# Minibinder mutations against a Flavobacteriaceae DUF3558 protein

The target was a DUF3558 domain-containing protein from Flavobacteriaceae.

Target sequence: MKKSLVLIAIVLSVFACGNSEKSNSDKIQDGSDKSRAQSPCELLSETEIKNTLSIPTETETSMKEKNTTFPTCFYKWESITWPYEVMNGHMANYAAEMSIVQVSNIKEAQYKSSVSYYKDGESVDDIGDMATWSTKKTQLTFLYKGNLIHVHARTSADADSNKTQTLALAKLIIDKL

Starting binder: MDEELRQLAFALRGALRYFAPEEAAHFVLDAIEDAGGDYDEAIDLVRQALRHVDDDDEEMREALRVLLRLLERKRAEQQ

Co-folded model of the target and the binder:
């Protein structure tokens, strides 16, 4: 009767909270075979992430790996929050978050199609083969070595700081591909 | 039915925060399949959502259109 809606609710729980610890028991081998590592959760260490995002070392990180079709890693820091005005003076609370989406086997035409939906898209030089920033999404999308990568980090209400941090993450990700 | 539409839209909206429309559609399709969802019911739901999506919400409309095509292909593959 409502089985398909239960599934949609399960998808929603991924976005609501990364309460999944780094307990991915798939036994992802740390065998230094970078050509075989396809998980975006393995691209950057927690230390690299926290340094880049200016997150204190002791802050608890929630990490969740998702999506077998388009590998994705979500990070959330529930203890770092700020009020956010959404509309007409209404306030919501956001927690600091980060995500990496990796889409393999992408050519320039597919990249352009993907970023064509960013009404506020801005080209970014010197990151990968092509890169597009969206302030609305707080996200950089770039193409490099046949990978389309969406990287997103929002750690405060300061849009310029979030952009600087997200671009820095993208450069680190490129060094690992 | 109205609740189902809201949940579908919410799932796709959430996915669109991180994905382009085609990717978001695949993400939601994967979730439907993982729970053993019925393709005919999902197709009907997506068609209803398409009738209610705002004209200026291009990302959602495209994600819904891709999802519909994917679901129809999956149903056709079953015979």
């Amino acid at each position: 009767m409502k089985k398909s809606l239960v599934l949609i609710a399960i998808v929603l729980s991924v976005f609501a909270c990364g309460n999944s610890e780094k307990s991915n028991s798939d036994k992802i081998q740390d065998g230094s075979d970078k050509s075989r590592a396809q998980s975006p959760c393995e691209l950057l260490s927690e230390t690299e992430i926290k340094n880049t995002l200016s997150i204190p070392t002791e802050t608890e990180t929630s990490m969740k790996e998702k999506n077998t079709t388009f590998p994705t890693c979500f990070y959330k820091w529930e203890s770092i929050t700020w009020p956010y005005e959404v509309m007409n003076g209404h306030m919501a609370n956001y927690a600091a978050e980060m995500s990496i989406v990796q889409v393999s086997n992408i050519k320039e035409a597919q990249y352009k199609s993907s970023v064509s939906y960013y009404k506020d898209g801005e080209s970014v030089d010197d990151i990968g083969d092509m890169a597009t920033w969206s302030t609305k999404k707080t996200q950089l999308t770039f193409l490099y070595k046949g990978n389309l990568i969406h990287v997103h980090a929002r750690t405060s209400a300061d849009a310029d700081s979030n952009k600087t941090q997200t671009l820095a993450l993208a450069k680190l990700i490129i060094d690992k591909l | 039915m109205d609740e189902e539409l809201r949940q579908l839209a919410f799932a796709l909206r959430g996915a669109l925060r991180y994905f382009a429309p085609e990717e978001a559609a695949h993400f939601v399709l994967d979730a439907i399949e993982d729970a053993g969802g019925d393709y005919d019911e999902a197709i009907d739901l997506v068609r209803q959502a398409l009738r209610h999506v705002d004209d200026d919400d291009e990302e959602m409309r495209e994600a819904l259109r891709v999802l519909l095509r994917l679901l129809e292909r999956k149903r056709a593959e079953q015979q």

All structures and binding effects here were computed, and only experiments could confirm them.

## 1. Ile32 to Thr

Mutating binder Ile32 to Thr was predicted to impair binding. This helix 2 isoleucine only grazed target Leu7, yet the mutant could not be placed reliably. The smaller, polar threonine may have weakened the binder's own packing.

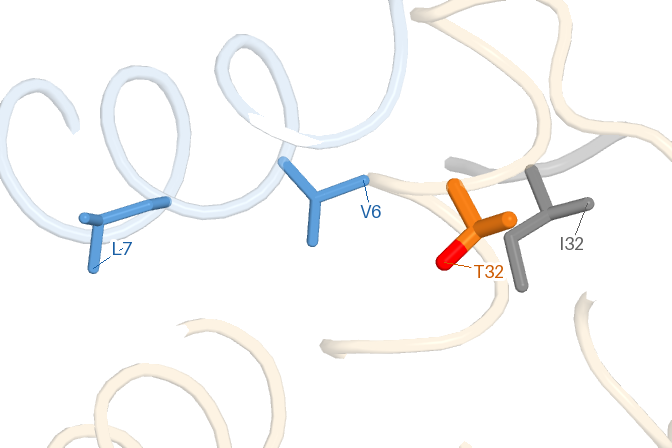
Ile32 (gray) to Thr (orange), with target Val6 and Leu7 in blue. Here and below, any dashes link polar atoms that lie close in one sampled model; only those that persist from model to model count as bonds in the text.

## 2. Glu62 to Asn

The Glu62 to Asn mutant scored below the parent. Glu62, in helix 4, had rested against target Tyr117, whereas asparagine left the complex uncertain. Its shorter side chain may have covered the ring less well.

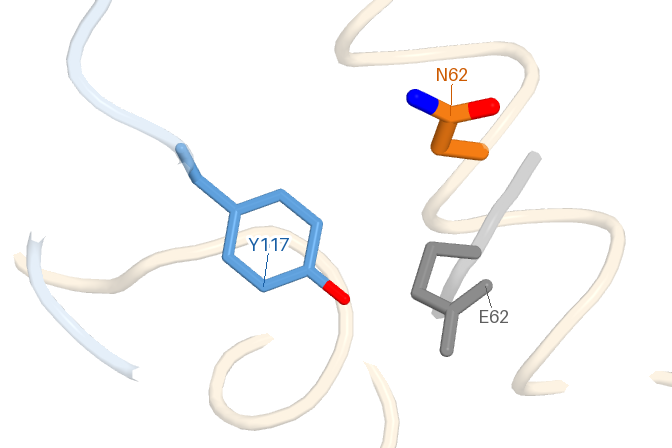
Glu62 to Asn, beside target Tyr117.

## 3. Glu59 to Asp

Shortening Glu59 to Asp was predicted to impair binding. From helix 4, glutamate had touched target Tyr117 and formed a salt bridge with target Lys137. Aspartate kept the charge but gave no dependable binding mode, suggesting that reach mattered too.

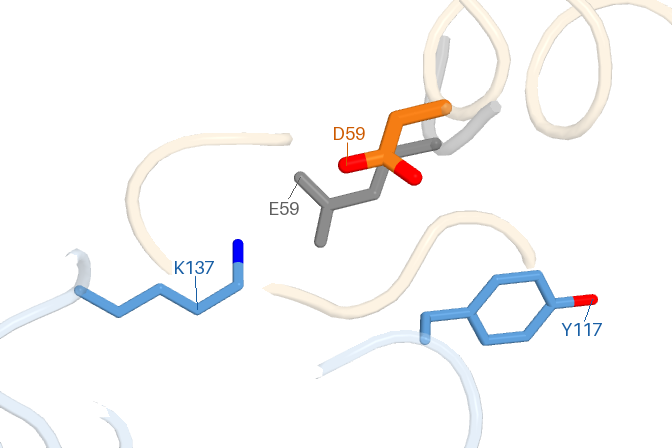
Glu59 to Asp, with target Tyr117 and Lys137.

## 4. His26 to Arg

Changing His26 to Arg, in helix 2, put the mutant below the parent. Histidine had lain against target Thr69 and Phe70, and its compact ring probably suited that loop better than a long, charged chain. The mutant's placement was unresolved.

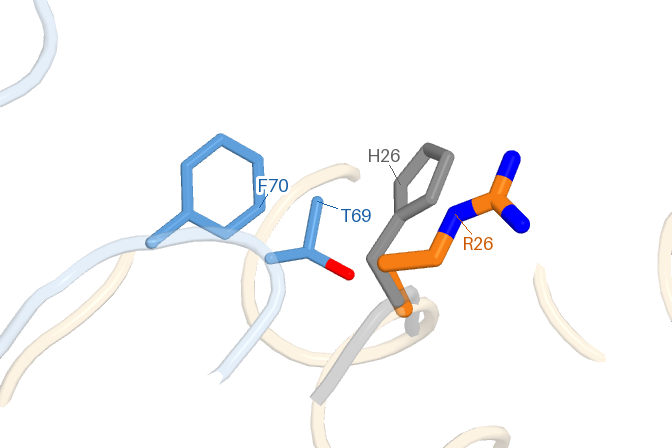
His26 to Arg, near target Thr69 and Phe70.

## 5. Glu23 to Trp

Glu23 to Trp scored below the parent. This helix 2 glutamate had contacted target Phe70 and Val103 and hydrogen-bonded to target His150. No convincing complex emerged with tryptophan, which may have been too bulky and lacked the carboxylate's ability to accept hydrogen bonds.

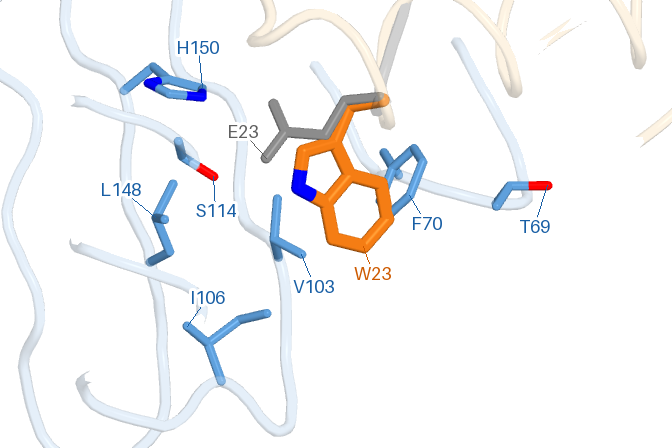
Glu23 to Trp, overlaid on the parent's pose, with target Thr69, Phe70, Val103 and His150 among the residues shown.

## 6. Leu12 to Val

Leu12 to Val was predicted to improve binding, and the mutant became the parent. Neither residue at this helix 1 position kept steady contact with the target. Elsewhere, binder Arg17 no longer sat near the like-charged target Arg154, while binder Asp30 lost its hydrogen bond to target Thr69. Reduced repulsion may have helped, but the contacts offered no clear explanation.

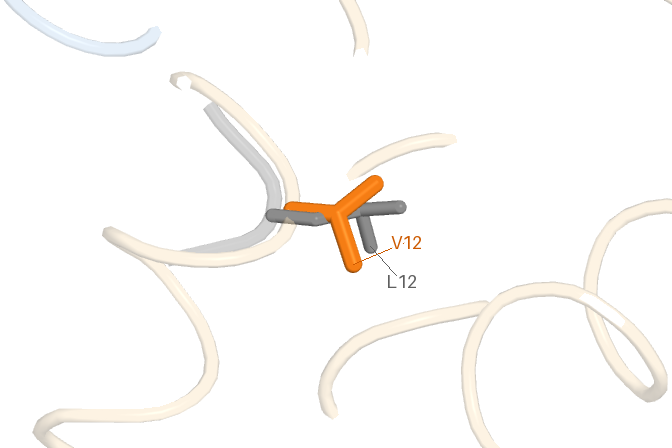
Leu12 to Val, with no target residue near enough to show.

## 7. Phe19 to Leu

The Phe19 to Leu mutant scored far below the parent. From the loop between the binder's first two helices, phenylalanine had touched target Phe15, Thr72 and Val101. Leucine gave no trustworthy placement, so hydrophobicity alone seemed insufficient; its branched shape may have fitted poorly.

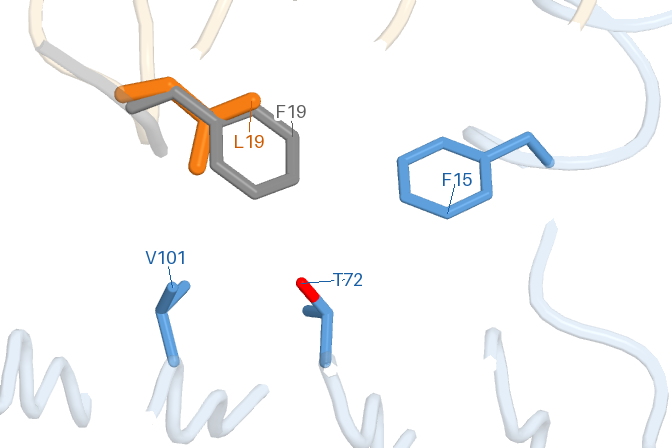
Phe19 to Leu, with target Phe15, Thr72 and Val101.

## 8. Ala31 to Glu

Ala31 to Glu scored above the parent and was carried forward. The helix 2 alanine had touched target Val11; glutamate instead met target Leu7 and formed a salt bridge with target Lys66, a plausible source of the gain. Binder Tyr18 and Phe27 also gained contacts with target Glu97 and Phe74, respectively, although binder Arg17 again approached target Arg154.

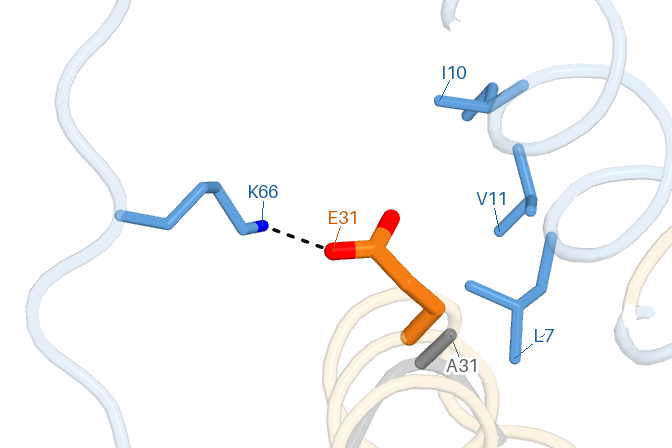
Ala31 to Glu, with target Leu7, Ile10, Val11 and Lys66.

## 9. Leu16 to Val

Mutating Leu16 to Val was predicted to impair binding severely. Leu16, in helix 1, had hydrogen-bonded to target Lys137 through its backbone, and the mutant had no well-defined complex. Valine branches close to the main chain and may have disturbed the local geometry that this bond needed.

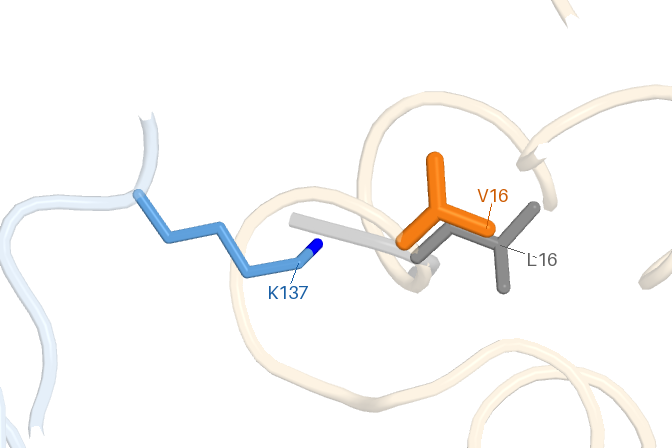
Leu16 to Val, beside target Lys137.

## 10. Glu31 to Asp

Glu31 to Asp fell far below the parent. Glutamate had reached target Leu7 and Lys66, whereas aspartate left the binder's position in doubt. Since alanine had been tolerated here, a lost salt bridge seemed only part of the cause. Aspartate's lower helix propensity, or a charge held too near the backbone, may have contributed.

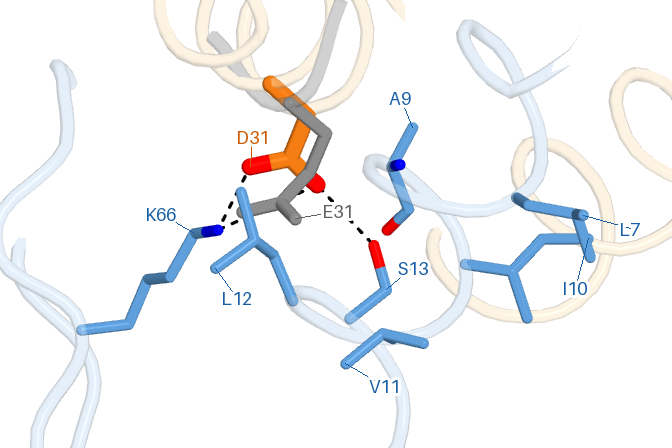
Glu31 to Asp, with target residues including Leu7, Val11 and Lys66.

## 11. Phe10 to Tyr

Phe10 to Tyr left predicted binding essentially unchanged and was not kept. In helix 1, both rings lay against target Leu12, and tyrosine also touched target Val11. The shared ring apparently served this hydrophobic stretch with or without a hydroxyl.

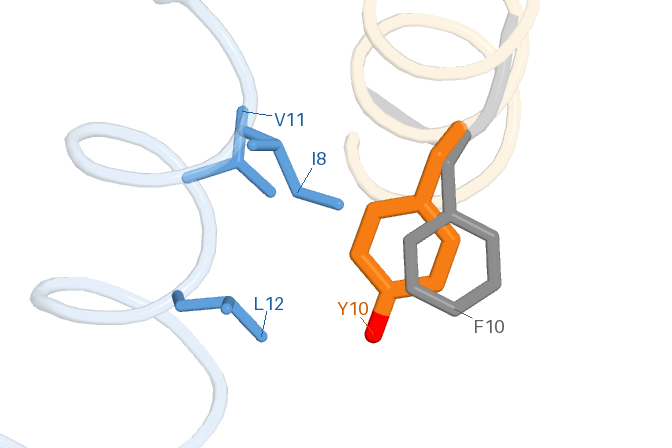
Phe10 to Tyr, with target Ile8, Val11 and Leu12.

## 12. Phe19 to Met

The Phe19 to Met mutant scored far above the parent and replaced it. In that parent, the loop phenylalanine had contacted target Thr72, Phe74 and Val101; methionine retained only Val101. Binder Ala20 also lost contact with target Ser114, and binder Asp30 lost a hydrogen bond to target Thr68. These losses did not explain the gain. Flexible, unbranched methionine may have fitted more easily than either the rigid ring or branched leucine, although leucine had been tried on an earlier parent.

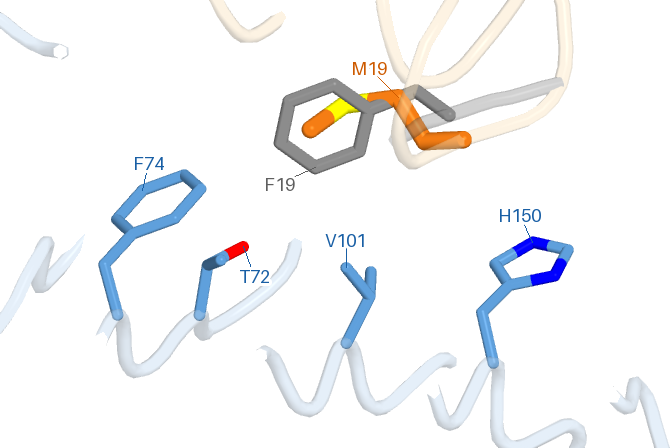
Phe19 to Met, with target Thr72, Phe74, Val101 and His150.

## 13. Glu58 to Asp

Glu58 to Asp scored about level with the parent, which was retained. This helix 4 glutamate had leaned on target Tyr117 and paired with target Lys119. Aspartate merely brushed the ring and lost the salt bridge, while binder Ala20 regained contact with target Ser114. That particular bridge thus appeared dispensable.

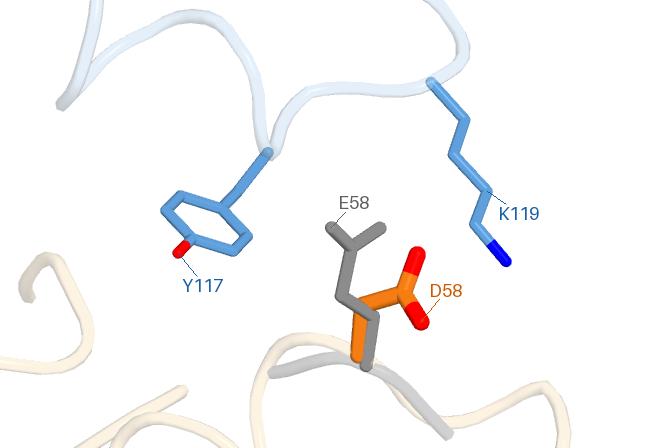
Glu58 to Asp, near target Tyr117 and Lys119.

## 14. His52 to Arg

Changing His52 to Arg made no appreciable difference to predicted binding, so the parent stayed. Neither side chain at this helix 3 position consistently engaged the target, which probably explained the tolerance.

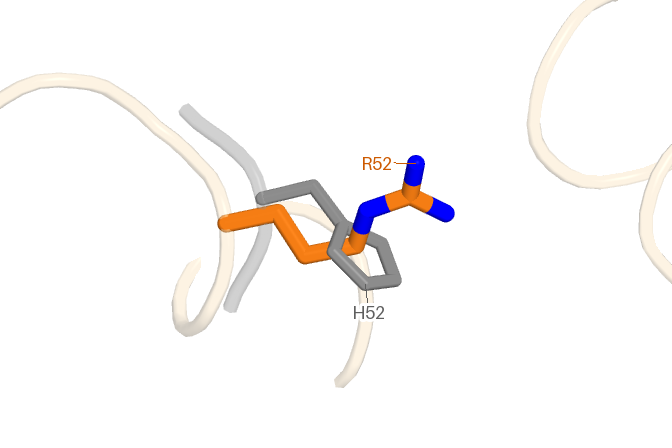
His52 to Arg, with no target residue within drawing range.

## 15. Pro21 to Glu

Pro21 to Glu was predicted to impair binding greatly. Proline had sat against target Tyr117 at the start of binder helix 2, and glutamate yielded no reliable arrangement. Proline may have both stiffened the turn and offered the aromatic ring a nonpolar surface.

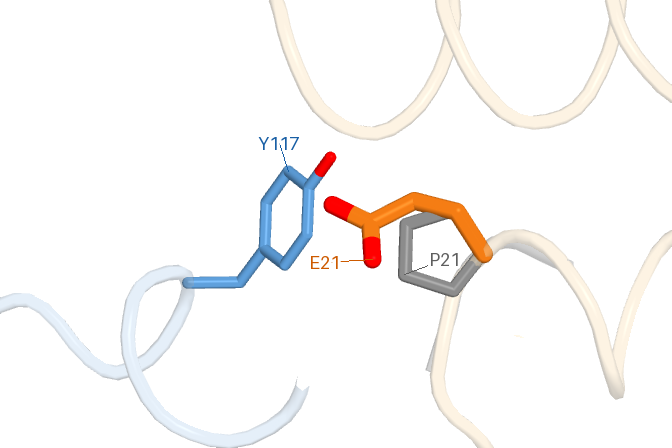
Pro21 to Glu, overlaid on the parent's pose, beside target Tyr117.

## 16. Tyr18 to Gln

The Tyr18 to Gln mutant landed far below the parent. At the end of helix 1, tyrosine had nestled among target Phe15, Phe74, Glu97 and His152, hydrogen-bonding to Glu97. Glutamine gave no credible complex, probably because its amide could not replace a ring in such aromatic surroundings.

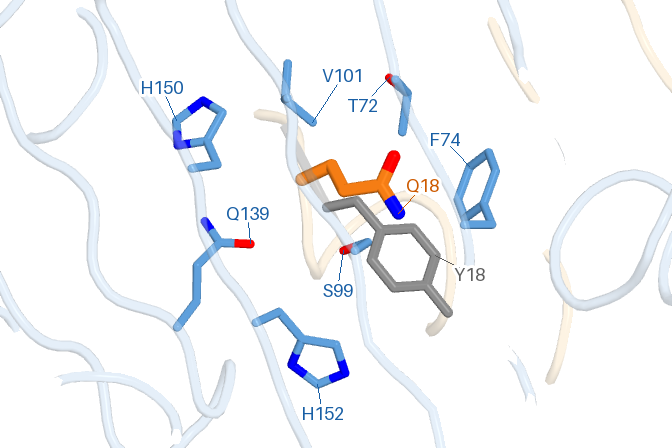
Tyr18 to Gln, with target residues including Thr72, Phe74, Val101 and His152.

## 17. Glu59 to Tyr

Mutating Glu59 to Tyr was predicted to impair binding sharply. Tyrosine kept the contact with target Tyr117 and hydrogen-bonded to the backbone of target Tyr117 and Tyr118, but gave up the salt bridge to target Lys137. Together with the aspartate mutant, this suggested that the position needed both negative charge and sufficient length.

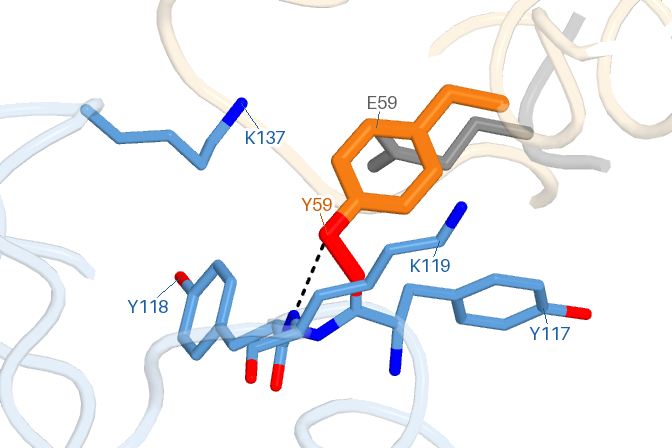
Glu59 to Tyr, with target Tyr117, Tyr118, Lys119 and Lys137.

## Final design and what the predictions favored

The best design combined Leu12 to Val, Ala31 to Glu and Phe19 to Met. It scored far above the starting binder, and its interface was predicted with confidence.

Final binder: MDEELRQLAFAVRGALRYMAPEEAAHFVLDEIEDAGGDYDEAIDLVRQALRHVDDDDEEMREALRVLLRLLERKRAEQQ

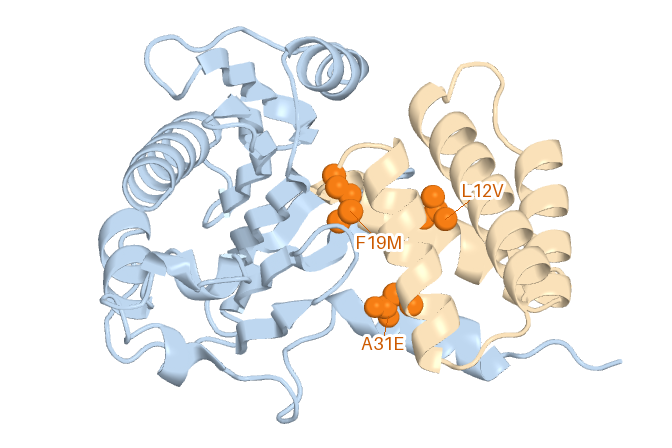
The final complex, with the target in pale blue, the binder in pale orange and the mutated side chains Val12, Met19 and Glu31 as orange spheres.

Against the target's strands, the predictions favored a hydrogen-bonding aromatic residue at binder position 18 (Tyr), a flexible hydrophobic chain at 19 (Met) and glutamate at 23, beside target His150. They also favored binder His26 against target Phe70, and binder Pro21 and Glu62 against target Tyr117. Binder positions 31 and 59 did best with glutamate, long enough to pair with target Lys66 and Lys137, respectively. With little or no target contact, valine was preferred to leucine at binder position 12, and isoleucine to threonine at 32.

Binder positions 10, 52 and 58 tolerated the related residues tried, but similarity was no guarantee elsewhere. The predictions argued most strongly against valine at binder position 16, glutamine at 18, leucine at 19, glutamate at 21, aspartate at 31 and tyrosine at 59.